# A nanobody against a PDZ domain of glutamate receptor-interacting protein 2

The target is a PDZ domain of glutamate receptor-interacting protein 2 from Xenopus laevis.

Target sequence: TIEITLCKEGNSFGFVMRGGAHEDWHKSRALVVTYVRPGGPADREGTLKVGDRLLCVDGISLHNITHTDALSILRQCSQEGVFQIEYDV

Starting nanobody, numbered sequentially along the chain: EVQLVESGGGLVQPGGSLRLSCAASGGSLSNSSVGWFRQAPGKEREFVAAINARNGKAAYADSVKGRFTISADNSKNTAYLQMNSLKPEDTAVYYCAKDRGYGWTDWGQGTLVTVSS

Folding the sequences together gives this model.
């Protein structure tokens, strides 16, 4: 796993993710980055890529967390967030 | 092996308050995240709140933000969930869990909270 620090620009770290836990366990999926906004904080930092899995933010595990709750956790970060990520494959 | 024991559940009227405790033994909370989850009858377990016990950063589900406060007391190896302005929708079994960096791997047995008139 890799740890990176991103700083918000506005209300965003500059990436989009999909997945997360679901009430129907068949539909549960890992939280995966699907887009990194060009020129945004994640892009400028340079480590996060489409396909990477998000494991933790500020030491709070995103495992078994729904997409909605994961977004809420990200919104609750201060201007700086420390992310633990895992490369796809 | 870390063992987590929840306490503090009970029956309370709407608008009331309860404080839940999660005492850990067999391991320390101080370098881990502690979370509270809940499961209402007929529903899946859902996230309530989590705290990084090392740095005190906390996050909450939208449904409880502003009403619940999570905290940790590393000297007592215990995490707490202060629940204020309780609603019938908060009725559930509340579980605490500990994350070891690769998921919520240690779970307590749960404590029942009932919010009813």
């Amino acid at each position: 796993t890799i740890e990176i620090t991103l700083c918000k620009e506005g209300n965003s770290f500059g990436f989009v993710m999909r997945g997360g836990a679901h009430e129907d366990w068949h539909k549960s999926r890992a939280l995966v980055v699907t887009y990194v906004r060009p020129g945004g904080p994640a892009d400028r930092e340079g480590t996060l890529k489409v396909g990477d899995r998000l494991l933790c933010v500020d030491g709070i595990s995103l495992h078994n967390i729904t997409h909605t709750d994961a977004l809420s956790i990200l919104r609750q970060c201060s201007q700086e967030g420390v992310f633990q990520i895992e490369y796809d494959v | 092996e870390v063992q987590l024991v929840e306490s503090g559940g009970g029956l309370v009227q709407p608008g009331g308050s309860l404080r839940l405790s999660c005492a850990a033994s067999g391991g320390s909370l101080s370098n881990s995240s502690v979370g509270w989850f809940r499961q209402a009858p007929g529903k899946e377990r859902e996230f309530v709140a989590a705290i990084n016990a090392r740095n005190g950063k906390a996050a909450y589900a939208d449904s409880v933000k502003g009403r619940f406060t999570i905290s940790a007391d590393n000297s007592k190896n215990t995490a707490y969930l202060q629940m204020n302005s309780l609603k019938p929708e908060d009725t559930a079994v509340y579980y605490c869990a500990k994350d070891r960096g690769y998921g919520w791997t240690d779970w307590g047995q749960g404590t029942l909270v009932t919010v009813s008139s």

All structures and outcomes here come from computation rather than measurement, and real binding may differ.

## CDR2 opposite the target's I73 and D58

The A59I variant is predicted to bind far less tightly than the starting nanobody, which serves as the working design. A59, in the binder's CDR2, rests against I73 of a target helix. With isoleucine there, the model cannot place the binder reliably. The partner is hydrophobic, so the likely difficulty is shape: isoleucine branches close to the backbone, where alanine has only a methyl group.

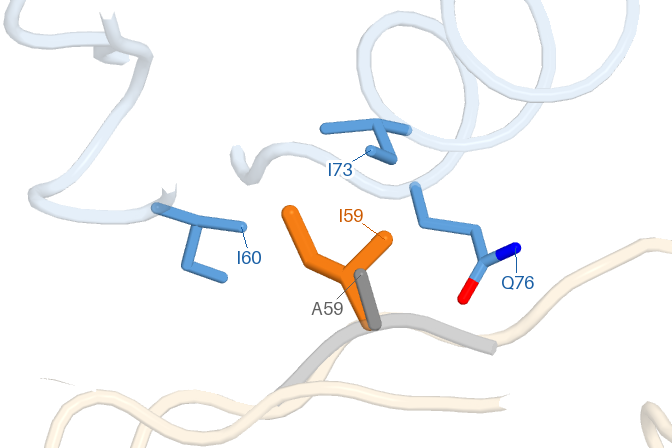
A59I near the target's I60, I73 and Q76, with the old side chain gray, the new one orange and target residues blue. These views use one predicted model apiece and draw its polar contacts as dashes; the description keeps to bonds found in a majority of the models.

K57H is likely to be neutral for binding, and the working design keeps its lysine. K57, also in CDR2, lies against the target's D58 and forms a salt bridge with it. Histidine retains the contact without the bridge, which suggests that the charge pair contributes little, as is common for salt bridges exposed to water.

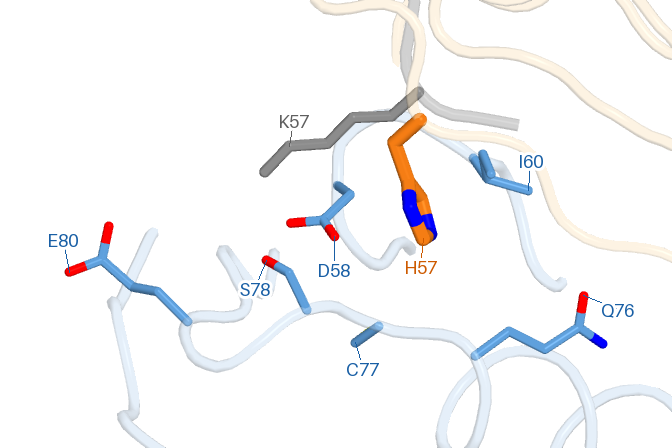
K57H with the target's D58, I60, Q76 and E80.

Predicted binding holds with K57R. Arginine preserves both the contact and the salt bridge with the target's D58, but its broader charged group brings no evident advantage. K57 stays.

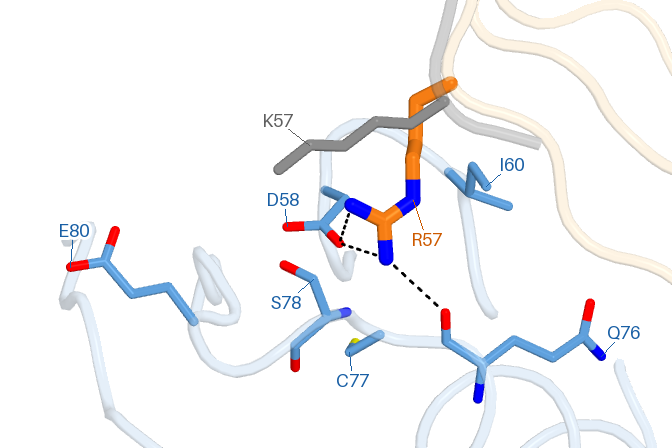
K57R beside the target's D58, with S78 and E80 also drawn.

Per the model, K57N/A59Q/W104S probably impairs recognition, and the binder's position becomes uncertain. Asparagine cannot form the salt bridge to the target's D58, and glutamine brings a longer, polar side chain toward I73. Serine removes the CDR3 tryptophan that lies over the target's S61 and H63 and hydrogen-bonds to the H63 backbone. Any of the three could be responsible.

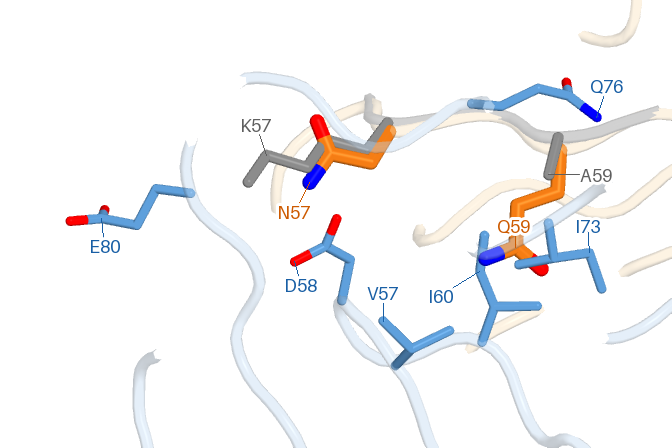
A59Q and K57N laid onto the earlier design's pose, near the target's D58, I60 and I73.

## The loops facing the target's D58 to H63

The S33K variant is expected to bind much more weakly than the working design. S33, in CDR1, forms a hydrogen bond to the backbone of the target's G59. The lysine variant has no dependable bound arrangement, plausibly because a long, charged side chain cannot fit where a short hydroxyl reaches the main chain.

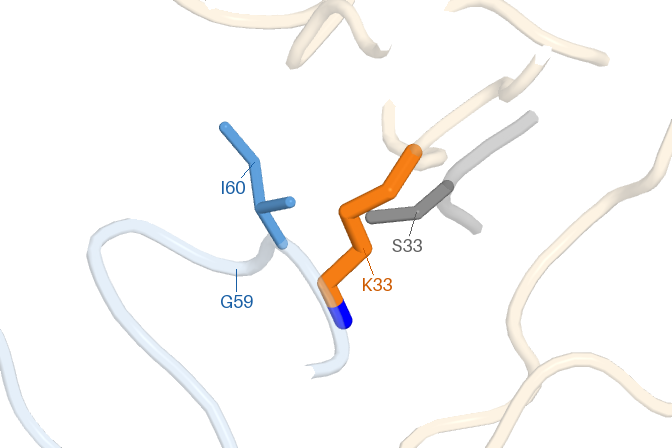
S33K next to the target's G59 and I60.

D99I/W104F is likely detrimental to binding. Both original CDR3 residues touch the target's S61, and W104 also engages H63. The model offers no trustworthy placement for the variant. Phenylalanine is aromatic but lacks tryptophan's ring NH for hydrogen bonding; this may matter, though its effect cannot be separated from that of the isoleucine.

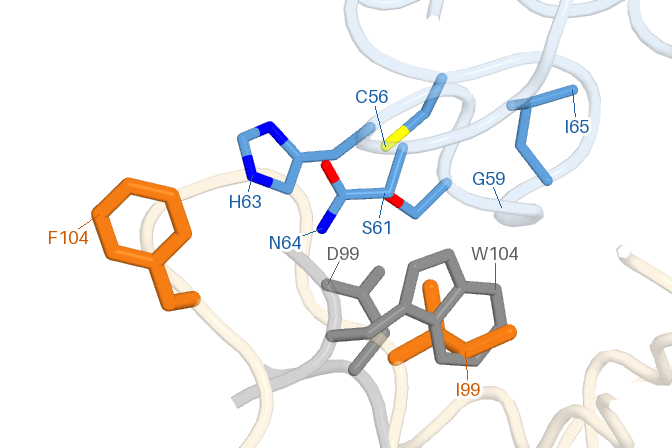
W104F and D99I laid onto the earlier design's pose, around the target's G59, S61 and H63.

Predicted binding worsens sharply with S33Y/K57R/W104L, and the complex is left ill defined. K57R is tolerated alone, so suspicion falls on the other two. Tyrosine puts a large ring where serine meets the target's G59, while leucine gives up the flat surface and hydrogen-bond donor that tryptophan presents to H63.

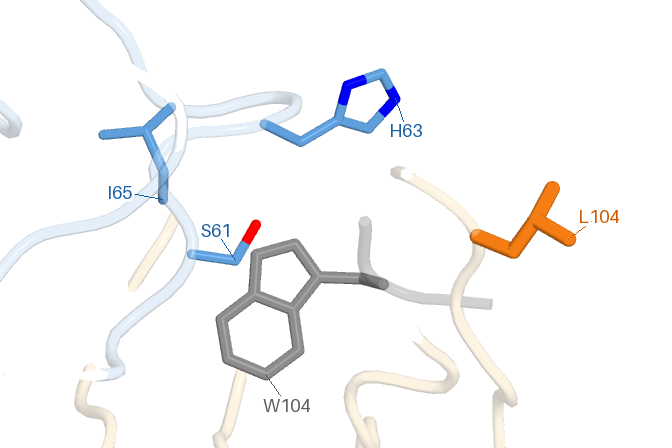
W104L laid onto the earlier design's pose, beside the target's S61, H63 and I65.

The model suggests that S33P impairs recognition. Proline is compact, but it has no hydroxyl to offer the backbone of the target's G59, and it constrains the binder's own main chain. No reliable pose emerges, so avoiding a long side chain appears insufficient at this position.

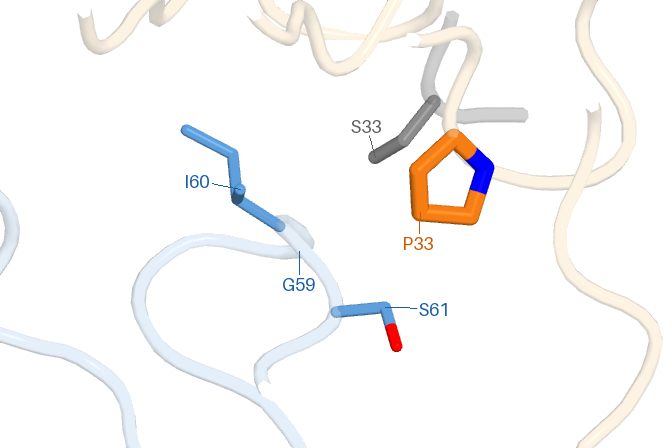
S33P with the target's G59, I60 and S61.

The A58P variant is predicted to bind less tightly than the working design. The binder's A58 only grazes the target's I60 and Q76, yet with proline the docking becomes uncertain. Such light contacts do not explain the result; proline may distort the backbone that positions its neighbors K57 and A59.

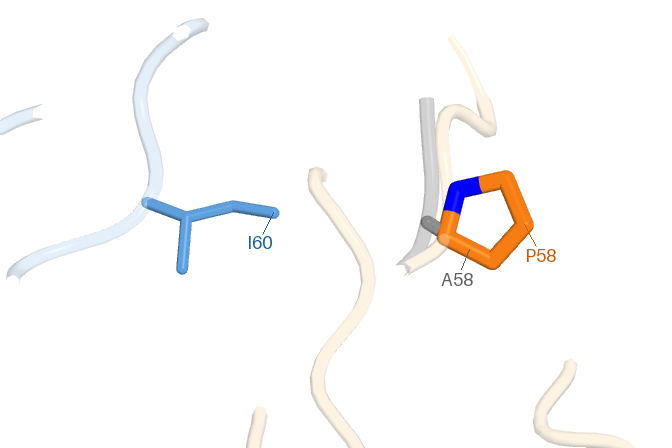
A58P near the target's I60.

## CDR3 and CDR2 around the target's H63, C56 and I73

G103R is likely to be highly beneficial for binding, and it enters the working design. G103, in CDR3, makes only marginal contact with the target's S61 and H63. Arginine lies against H63 and forms a hydrogen bond with it.

The change extends to the binder's Y102, which now meets L55 and C56 on a target strand and makes a backbone hydrogen bond to S61, while framework residue F37 loses contact with the target's I65. Replacing a flexible glycine may therefore both add a useful side chain and settle the loop against the target.

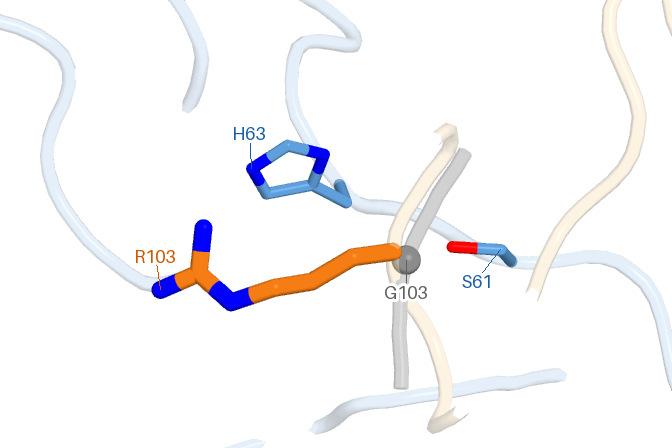
G103R with the target's S61 and H63.

Predicted binding worsens with Y102T. In the working design, Y102 spans the target's T1, L55, C56 and Q84 and hydrogen-bonds to Q84. Threonine keeps L55, C56 and the backbone bond to S61, but no longer reaches T1 or Q84. The binder's W104 also loses the bond from its backbone to H63. In this setting, the smaller contact surface may account for the decline, and the tyrosine is retained.

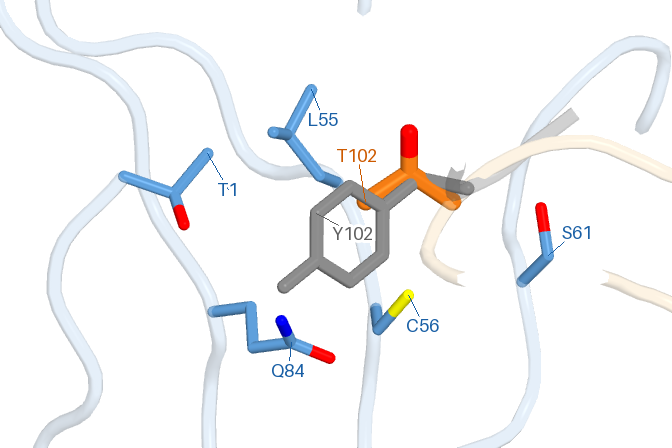
Y102T among the target's T1, L55, C56, S61 and Q84.

Per the model, K57S/A59W/R103A probably impairs recognition severely, leaving no credible docked structure. Serine forgoes the salt bridge to the target's D58, tryptophan adds great bulk opposite I73, and alanine removes the side chain that engages H63. Earlier variants point toward the latter two, but neither is isolated here.

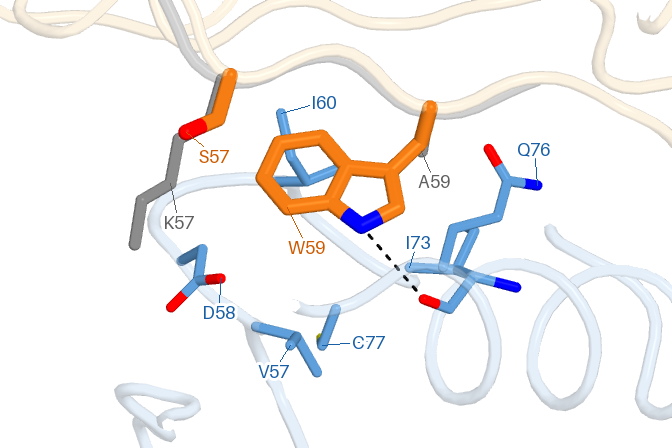
A59W and K57S near the target's D58, I60, I73 and Q76.

The N52F/R103D variant is expected to bind less tightly than the working design, and it docks differently. Originally, N52 in CDR2 hydrogen-bonds to the backbone of the target's D58, and R103 engages H63. In the new pose, F52 rests on the target's R37, while D103 hydrogen-bonds to H67 and touches L71. Losing two polar anchors together may release the binder from its site, and the new contacts apparently do not compensate.

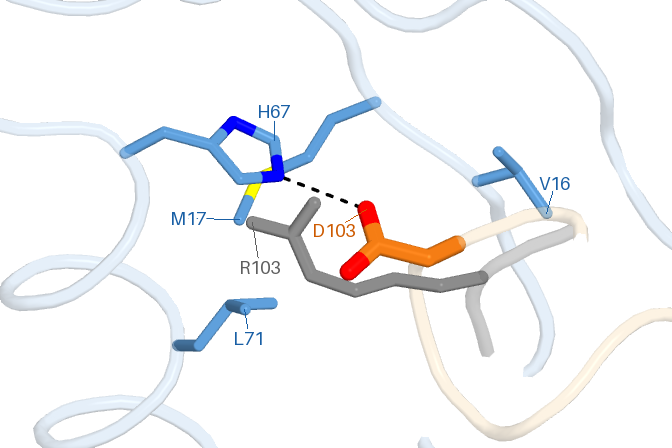
R103D with the old binder laid onto the new pose, near the target's V16, M17, H67 and L71.

S33Y/Y102M/R103L is likely to be very detrimental to binding, and its placement is unresolved. In the working design, S33 now only brushes the target's G59, I60 and S61, but tyrosine could still crowd that loop. Methionine cannot reproduce Y102's hydroxyl bond to the target's Q84, and leucine cannot reproduce R103's bond to H63. The blame cannot be assigned to one substitution.

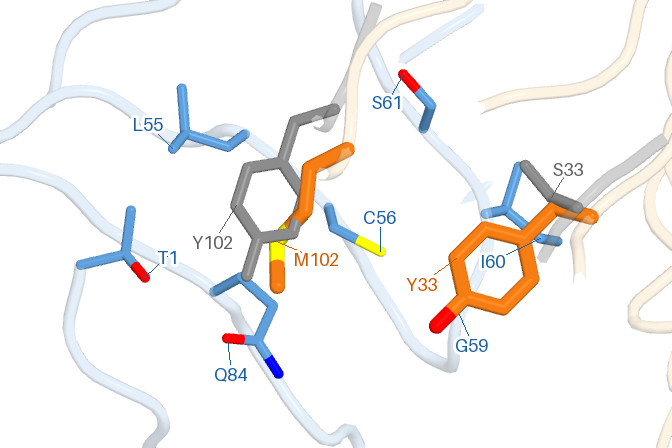
Y102M and S33Y with the target's L55, C56, G59, I60 and Q84.

Predicted binding declines with A59L/W104Y, although the contacts look plausible. L59 reaches the target's I60 and Q76 as well as I73. Y104 still covers S61 and H63 and keeps the bond from its own backbone to H63, but its side chain bonds to the backbone of S61 instead of H63.

Elsewhere, the binder's S33 gains contact with I60 and F37 with N64, while Y102 loses its hydrogen bond to Q84. These changes do not clearly explain the result. Leucine can evidently be accommodated at position 59, but a broader footprint need not mean a better fit.

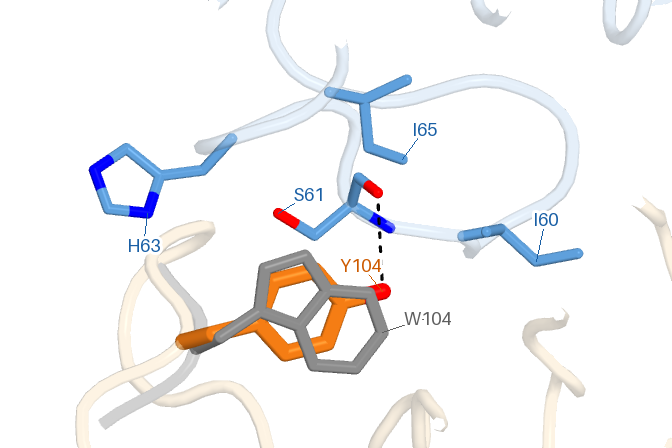
W104Y beside the target's I60, S61, H63 and I65.

The model indicates that K57N/R103D greatly impairs recognition, and it finds no convincing bound state. The binder loses the positive residues that meet the target's D58 and H63. Because histidine can replace K57 without a salt bridge, the short, acidic residue at 103 is the stronger suspect, though asparagine is not tested alone.

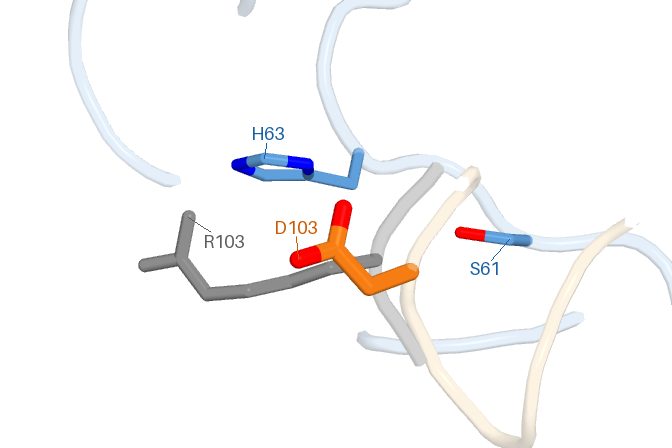
R103D next to the target's S61 and H63.

## CDR3 over the target's L55, C56 and S61

The D99V/Y102M variant is predicted to bind more tightly and becomes the working design. D99 has by now only a faint contact with the target's S61, whereas valine sits against it. Methionine preserves tyrosine's contacts with T1, L55, C56 and Q84 and the backbone bond to S61, giving up the hydrogen bond to Q84.

The binder's W104 gains a bond to the backbone of S61 and loses the one from its own backbone to H63. Valine may spare the cost of partly burying a charge, and methionine may mold well to the strand surface, but the credit belongs to the pair.

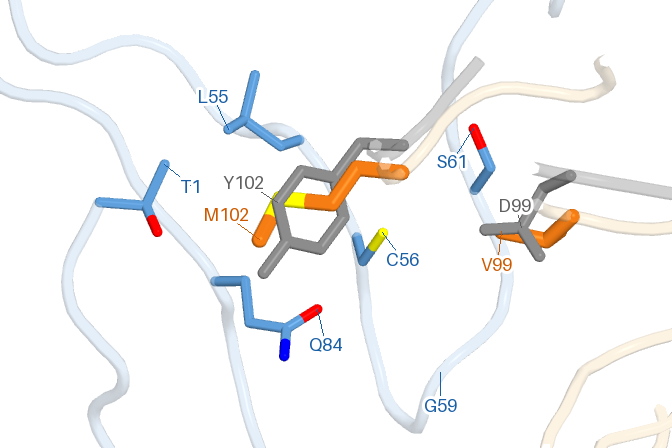
Y102M and D99V with the target's T1, L55, C56, S61 and Q84.

A58S/G101D/M102T is likely beneficial for binding, and all three substitutions are carried forward. At binder position 58, alanine skims the target's Q76, and serine skims both Q76 and I60. Neither glycine nor aspartate at 101 makes a lasting target contact. T102 keeps L55, C56 and the backbone bond to S61 but gives up T1 and Q84.

The contacts do not explain the gain, particularly as threonine at 102 was unfavorable when it alone replaced tyrosine. With V99 and D101 nearby, CDR3 may adopt its bound shape more readily, so the value of a residue at 102 may depend on its neighbors.

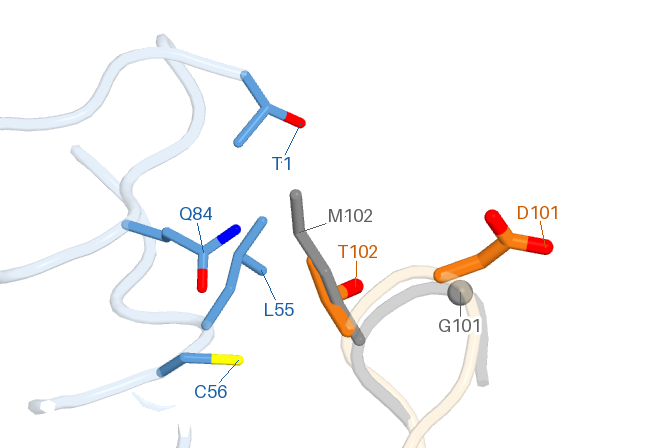
M102T and G101D near the target's T1, L55, C56 and Q84.

## The complete interface

This variant is the best overall. It carries A58S/D99V/G101D/Y102T/G103R, has a confidently modelled interface, and is predicted to bind far better than the starting nanobody.

Final sequence: EVQLVESGGGLVQPGGSLRLSCAASGGSLSNSSVGWFRQAPGKEREFVAAINARNGKSAYADSVKGRFTISADNSKNTAYLQMNSLKPEDTAVYYCAKVRDTRWTDWGQGTLVTVSS

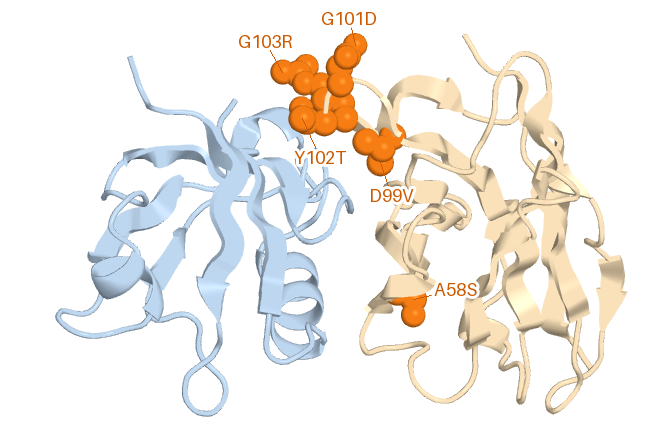
The whole final complex, with the target pale blue, the binder pale orange and the side chains that differ from the start as orange spheres.

## What the target asks of a binder

The predictions favor a CDR3 that lies closely along the target's L55, C56, S61 and H63. Arginine at binder position 103, against H63, gives the clearest single gain. Tryptophan at 104 and valine at 99 cover S61, although neither is varied alone. Position 102 supplies contact with L55 and C56 and a backbone bond to S61. Tyrosine, methionine and threonine can all do this, with threonine favored only alongside S58, V99 and D101.

In the other loops, the predictions favor serine at 33 and asparagine at 52, which bond to the backbone of the target's G59 and D58, and alanine at 59 against I73. Position 57 accepts lysine, arginine or histidine.

The framework completes the interface, though no substitution tests it. The binder's F47 meets the target's I65, D69 and I73, the Y60 backbone bonds to S72 and Q76, and D62 bonds to S72 and pairs with R75. The binder's E44 and K65 touch E23 and Q76, respectively.

The predictions disfavor proline at binder positions 33 and 58, lysine at 33 and isoleucine at 59. Other bulky residues at 33 or 59, and replacements for N52, R103 or W104, also fare poorly, although that evidence comes only from combined substitutions.